The target is a TetR family transcriptional regulator from Actinomycetes.

Target sequence: MDEDGIRARIREAAFEEFTAHGFKGATVRGIAEAAGVSLGMVQRHFPSKDELRRACDTHVLAVLREVRDSVIAVDAAPGGALPGTAQQAVARLAPYLAMALLRDNGSTAEWFDELTELYGTTLTSGGLGITIPADEDAEAVMAVHAAMQMGLTVFVDQVCRRLGGAELDAEMAYRIGRARLFLASEQLVSPEHADRIRESLARHAAEGGTAQ

Starting binder sequence: SKKSKKLIEFLKELKSSTKNPKAAKLLKSLIKAVEENDDDENTVEMGNVVFFLMPFILLELRS

Predicted starting complex, target first:
């Protein structure tokens, strides 16, 4: 196995150890054992646990970008959607992301910004053709949308458990997807009611600006 | 037949309901992927794929 293969094997072992034990609970020695290499070999490739975490984070972001790019390229690419290796990697992302977003000691803001950029690029200039109306606060829409997706990702295991499922499989994806559609379409606030609220807010802003 | 049947029917309904050709193409590709991987070995992989793509799908349906 060449140096690139050894490095990838160590990163993979680290990914699993961080997912299972959290950043603080995982040890470089435990990672070496899981990878089947010496502690010295791990330290040669990754001098610190923080460098191991950064390598895992970089890989996860690359997988997420590949998933997004597969969506964007669906019009241009013959044969289609998602490469088989990315499909396998995606199956393990939710627990890692939950760990990274909740337990990361000071890198949560960087993760939030990277994920907001991922979703925001798709919303505003990505290949999906969606435009946020000019009379909406685009920055707030992107940040809130990203936060909502991250929150669901963080809690998806609990959602599945509450629904009686052991894992995020096709049945759970259906039930969650249907619920997302309901919340997006029928909402707790009907479209007609939301229009009345927005009209009222516009009147109050005009009255406030006038009354100054 | 199995765990993917309802998911496939749901995605097909979303596809048939949209007038946005980008959303229709995305859903066509996703339906094909789920149908080709409709077995117990792949159900978690396909569940995660749909889960992570759903935000983009719903945004496309908005238009």
């Amino acid at each position: 196995m060449d140096e690139d293969g050894i490095r990838a094997r160590i990163r993979e072992a680290a990914f699993e150890e961080f997912t299972a034990h959290g950043f603080k609970g995982a040890t470089v020695r435990g990672i070496a054992e899981a990878a089947g290499v010496s502690l010295g070999m791990v330290q040669r490739h990754f001098p610190s646990k923080d460098e191991l975490r950064r390598a895992c984070d970089t890989h996860v972001l690359a997988v997420l970008r590949e998933v997004r790019d597969s969506v964007i390229a669906v019009d241009a690419a013959p044969g289609g959607a998602l490469p088989g290796t990315a499909q396998q990697a995606v199956a393990r992302l939710a627990p890692y992301l939950a760990m990274a977003l909740l337990r990361d000691n000071g890198s949560t803001a960087e993760w939030f910004d990277e994920l907001t950029e991922l979703y925001g690029t798709t919303l505003t200039s990505g290949g999906l053709g969606i435009t946020i109306p000019a009379d909406e606060d685009a920055e707030a829409v992107m940040a809130v949308h990203a936060a909502m997706q991250m929150g669901l990702t963080v809690f998806v295991d609990q959602v599945c458990r509450r629904l009686g499922g052991a894992e995020l499989d096709a049945e759970m994806a259906y039930r969650i997807g249907r619920a997302r559609l309901f919340l997006a379409s029928e909402q707790l606030v009907s479209p007609e009611h939301a229009d009345r609220i927005r009209e009222s807010l516009a009147r109050h802003a005009a009255e406030g600006g006038t009354a100054q | 037949s199995k765990k993917s049947k309802k998911l496939i029917e749901f995605l097909k309904e979303l596809k048939s309901s949209t007038k946005n050709p980008k959303a229709a193409k995305l859903l066509k590709s996703l339906i094909k992927a789920v149908e080709e991987n409709d077995d117990d070995e792949n159900t978690v992989e396909m569940g995660n794929v749909v889960f992570f793509l759903m935000p983009f799908i719903l945004l496309e349906l908005r238009s």

Every structure and binding outcome described here is computed rather than measured.

## Variant 1

Q: With phenylalanine 10 to histidine, asparagine 37 to aspartate and glutamate 60 to lysine, how does the binder stack up against the starting design?

A: Far behind it in predicted binding. Originally, Phe10 lies against the target's Tyr174, Gly177, Arg178 and Leu181, Asn37 grazes its Gln87, and Glu60 meets its Leu128. The variant cannot be placed reliably, so no single substitution can be blamed.

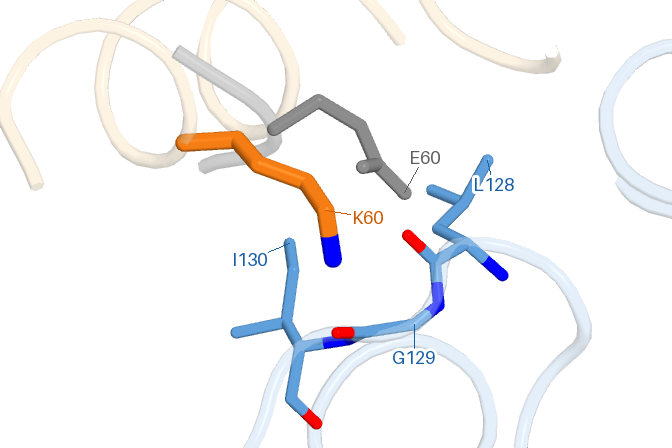
Glutamate 60 to lysine, overlaid on the earlier pose near target Leu128 and Ile130, with the old side chain gray, the new orange and target residues blue. These views use one predicted model apiece and draw its polar contacts as dashes; the discussion ignores those that don't recur across predictions.

## Variant 2

Q: Do lysine 6 to glutamate, glycine 47 to leucine and leucine 59 to asparagine improve binding?

A: No, predicted binding is far worse, with no dependable binding position. Lys6 originally touches target Tyr174. Leucine may crowd target residues 168 to 170, which Gly47 only brushes, while polar asparagine may suit the target's Leu123 and Ile130 poorly.

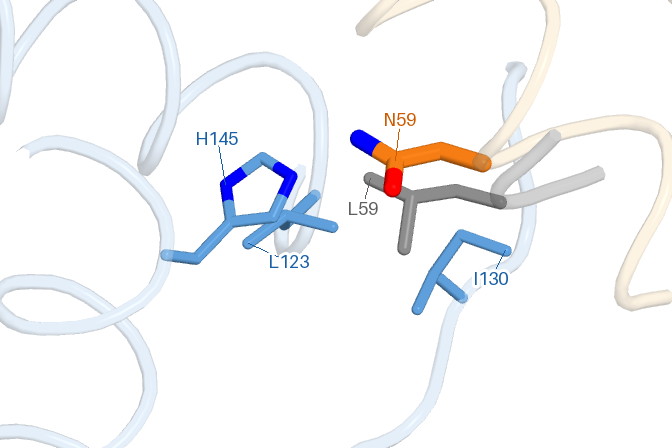
Leucine 59 to asparagine, beside target Leu123, Ile130 and His145.

## Variant 3

Q: Do glutamate 45 to aspartate, phenylalanine 51 to leucine and leucine 59 to valine hurt binding?

A: Yes, they are predicted to hurt it. On the target, Asp45 trades Gln87 for Ala91, Leu51 loses Thr153 and Ile176, and Val59 trades Ile130 for Thr122. The smaller side chains may fill the interface less well.

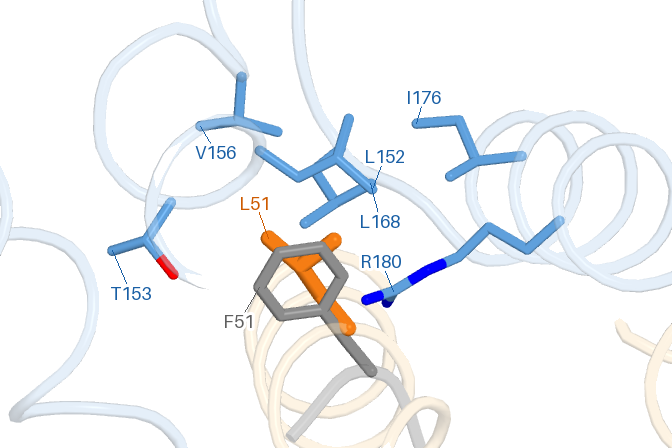
Phenylalanine 51 to leucine, among target Leu152, Thr153 and Ile176.

## Variant 4

Q: How would you characterise the effect of leucine 53 to phenylalanine?

A: Favourable: predicted binding improves. This residue in the binder's third helix keeps target Val67 and Val71 and now reaches Leu82, so the larger ring probably covers this hydrophobic patch better. The variant becomes the incumbent, the design that subsequent substitutions build on.

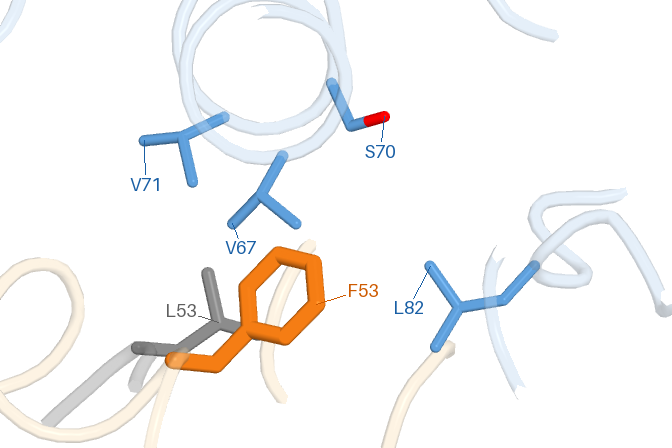
Leucine 53 to phenylalanine, beside target Val67, Val71 and Leu82.

## Variant 5

Q: May I ask whether lysine 25 to alanine, asparagine 48 to arginine and leucine 59 to isoleucine loosen the binder's hold?

A: No, the modelled hold becomes firmer. Ala25 settles against target Val74, which lysine only skimmed. Asn48 hydrogen-bonded to the target backbone at Leu168; the longer Arg48 bonds at Ala91 instead and reaches Ala94 and Pro95. Ile59 keeps target Leu123 but loses Ile130. The credit cannot be divided, and all three substitutions carry forward.

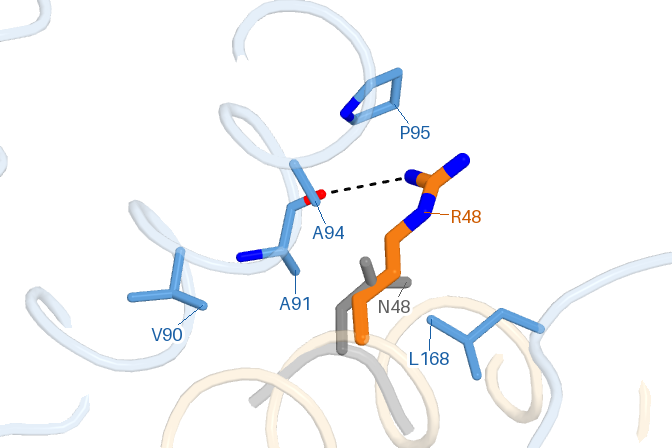
Asparagine 48 to arginine, near target Ala91, Ala94, Pro95 and Leu168.

## Variant 6

Q: If the binder carried phenylalanine 10 to glutamine, would binding get stronger?

A: No, it is expected to weaken. In the first helix, Gln10 gains a hydrogen bond to the backbone of target Tyr174 but loses Arg178 and Leu181. That bond apparently cannot replace the ring's broad contact.

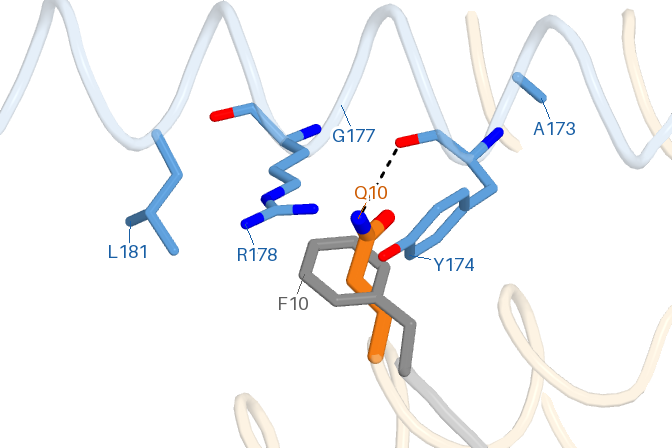
Phenylalanine 10 to glutamine, beside target Tyr174, Arg178 and Leu181.

## Variant 7

Q: How does lysine 6 to proline stack up against the incumbent?

A: Roughly level in predicted binding. Either residue rests on target Tyr174. Proline often disrupts helices but may be tolerated this near the chain's start. Lys6 stays.

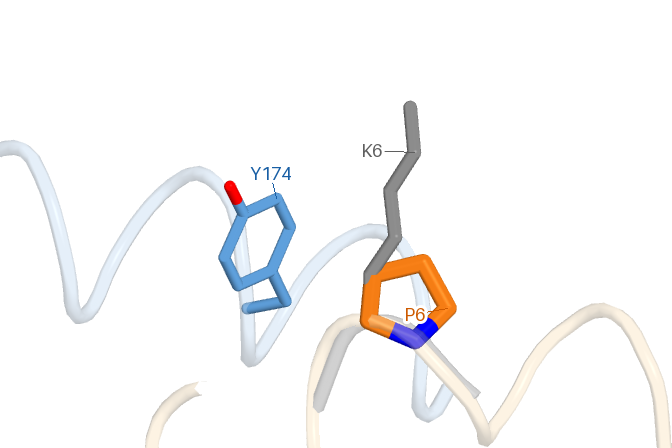
Lysine 6 to proline, beside target Tyr174.

## Variant 8

Q: Do valine 49 to serine, phenylalanine 51 to asparagine and methionine 54 to isoleucine improve binding?

A: No, computed binding is far worse. Ser49 and Asn51 hydrogen-bond to target Gln87 and Arg180 respectively, but Asn51 loses the target's Leu152, Thr153, Val156 and Ile176, and Ile54 scarcely reaches its Arg180. Emptying the largely hydrophobic pocket around position 51 plausibly contributes.

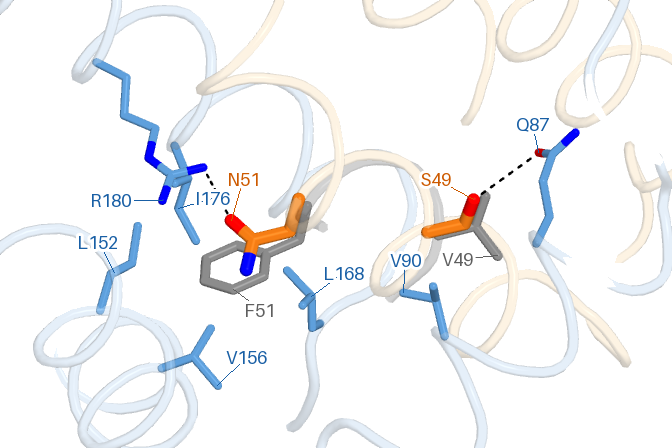
Phenylalanine 51 to asparagine and valine 49 to serine, near target Gln87, Leu168 and Arg180.

## Variant 9

Q: Does phenylalanine 51 to methionine hurt binding?

A: Yes, predicted binding suffers. Met51 retains target Leu152, Val156 and Leu168 but loses Thr153, Ile176 and its backbone hydrogen bond to Arg180. Being hydrophobic seems insufficient without the ring's shape.

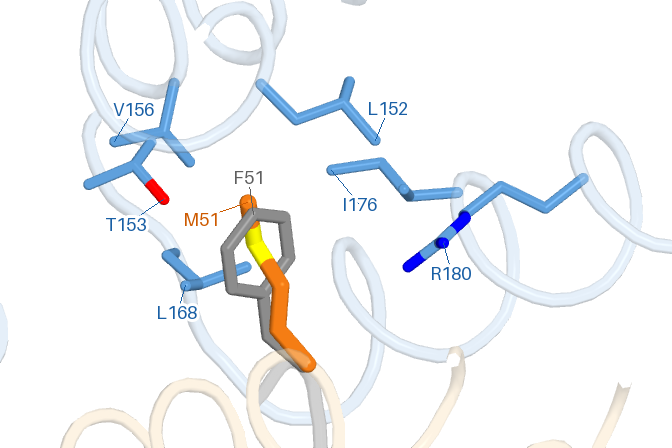
Phenylalanine 51 to methionine, among target Leu152, Ile176 and Arg180.

## Variant 10

Q: What is the effect of phenylalanine 51 to tryptophan?

A: Unfavourable: modelled binding weakens. Trp51 keeps nearly all of phenylalanine's target partners, including the hydrogen bond to Arg180, so the contacts hardly explain the result. The bulkier ring may fit less comfortably.

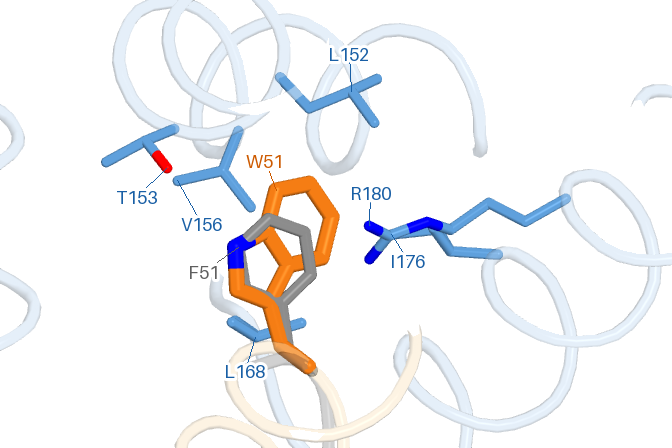
Phenylalanine 51 to tryptophan, among target Leu152, Val156 and Ile176.

## Variant 11

Q: Would you say arginine 48 to glutamine, valine 49 to serine and phenylalanine 51 to asparagine reduce the binder's hold?

A: Yes, the predicted hold is greatly reduced. Gln48 loses the hydrogen bond to target Ala91, Asn51 retains only target Leu168, and binder Thr43 loses its bonds to target Ala170. Ser49's new bond to target Gln87 apparently cannot compensate.

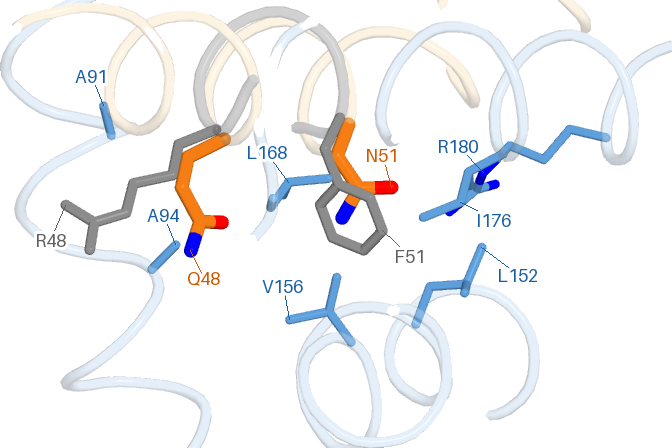
Phenylalanine 51 to asparagine and arginine 48 to glutamine, near target Ala91, Leu152 and Leu168.

## Variant 12

Q: If the binder carried serine 29 to alanine, would binding get stronger?

A: No, it is predicted to weaken instead. From the second helix, Ser29 hydrogen-bonds to the backbone of target Leu82. Alanine touches target Ala81 and Leu82 but lacks the hydroxyl, which suggests that the bond matters.

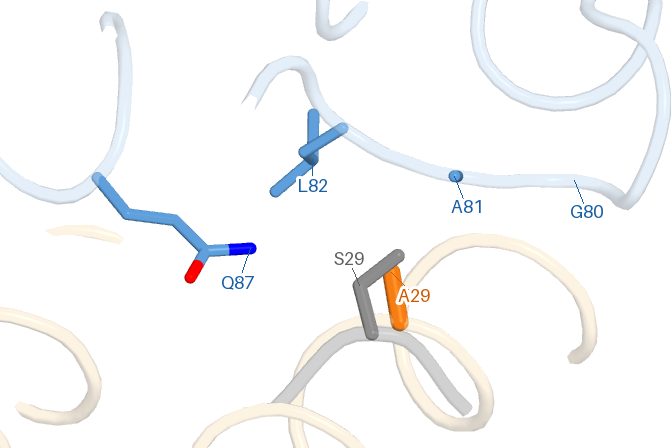
Serine 29 to alanine, beside target Ala81 and Leu82.

## Variant 13

Q: How does glutamate 60 to leucine compare with the incumbent?

A: Ahead of it in predicted binding. Both residues lie against target Leu128, but leucine offers a nonpolar partner in place of a charge, probably a better match. Binder Ile59 also gains target His145. Leu60 joins the incumbent.

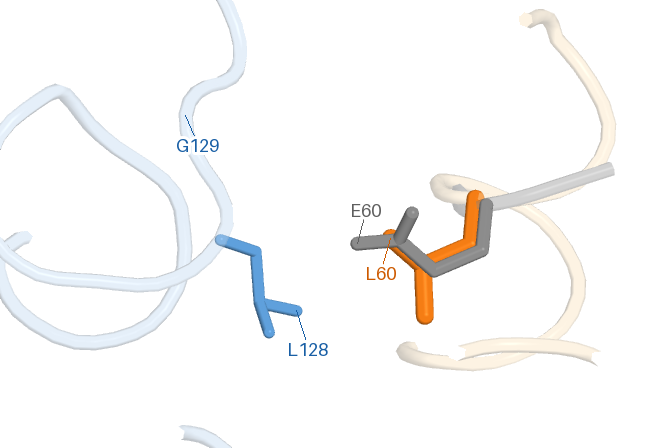
Glutamate 60 to leucine, beside target Leu128 and Gly129.

## Variant 14

Q: Does phenylalanine 51 to tyrosine improve binding?

A: No, it makes predicted binding worse. Tyr51 adds a hydrogen bond to the backbone of target Leu152 but loses Thr153. Accommodating a hydroxyl in this pocket may cost more than the bond returns.

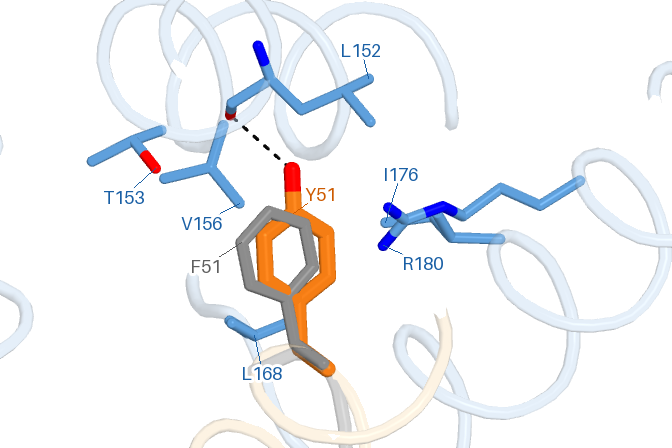
Phenylalanine 51 to tyrosine, among target Leu152, Thr153 and Val156.

## Variant 15

Q: Does lysine 28 to alanine hurt binding?

A: No, computed binding is essentially unchanged. Lys28 hydrogen-bonds to the backbone of target Gly79, whereas alanine makes no lasting contact, so this bond to a loop seems dispensable. The incumbent keeps Lys28.

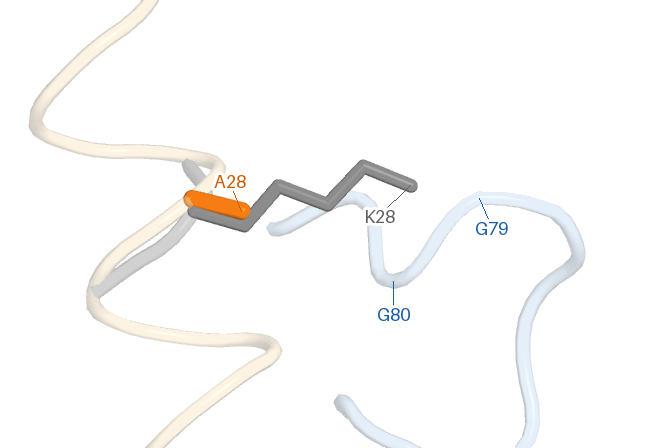
Lysine 28 to alanine, near target Gly79 and Gly80.

## Variant 16

Q: How would you characterise lysine 22 to arginine?

A: Neutral: predicted binding is about the same. Both positive side chains form a salt bridge with target Asp75 and bond to the backbone of Ile72. Arginine's extra bond to the backbone of target Gly127 brings no evident gain, and Lys22 stays.

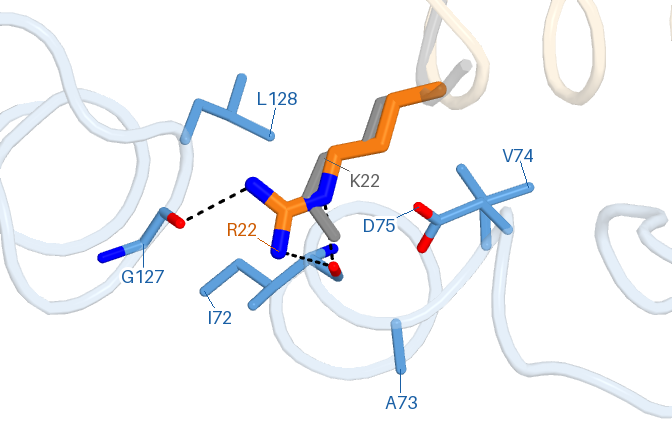
Lysine 22 to arginine, near target Ile72, Asp75 and Gly127.

## What this target wants

The best design is variant 13, predicted to bind far better than the start. It carries lysine 25 to alanine, asparagine 48 to arginine, leucine 53 to phenylalanine, leucine 59 to isoleucine and glutamate 60 to leucine.

Final binder sequence: SKKSKKLIEFLKELKSSTKNPKAAALLKSLIKAVEENDDDENTVEMGRVVFFFMPFILILLRS

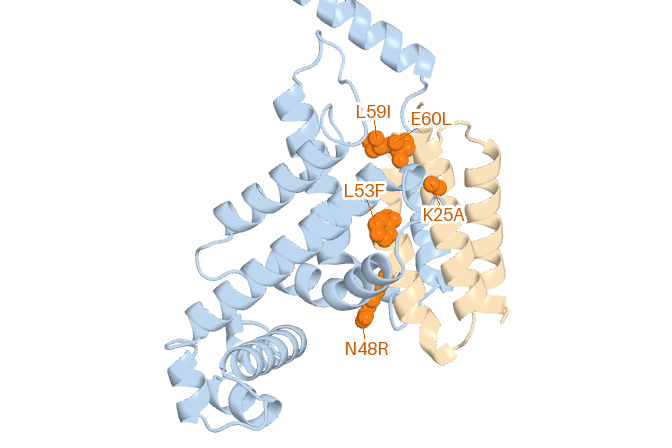
The final complex, with the target pale blue, the binder pale orange and the substituted side chains as orange spheres.

The predictions favour a largely hydrophobic face on the binder's third helix: Phe51 in the pocket lined by target Leu152, Val156, Leu168 and Ile176, Phe53 against target Val67, Val71 and Leu82, and Leu60 beside target Leu128. Binder Phe52 and Phe56 also contact the target broadly, though neither is varied. Ala25, Arg48 and Ile59 are favoured as a set.

On the other helices, the predictions favour the ring of Phe10 and the hydroxyl of Ser29, while binder positions 6, 22 and 28 tolerate the single substitutions tried. They argue against replacing Phe51, even with methionine or another aromatic residue, and against giving up hydrophobic packing to gain a hydrogen bond.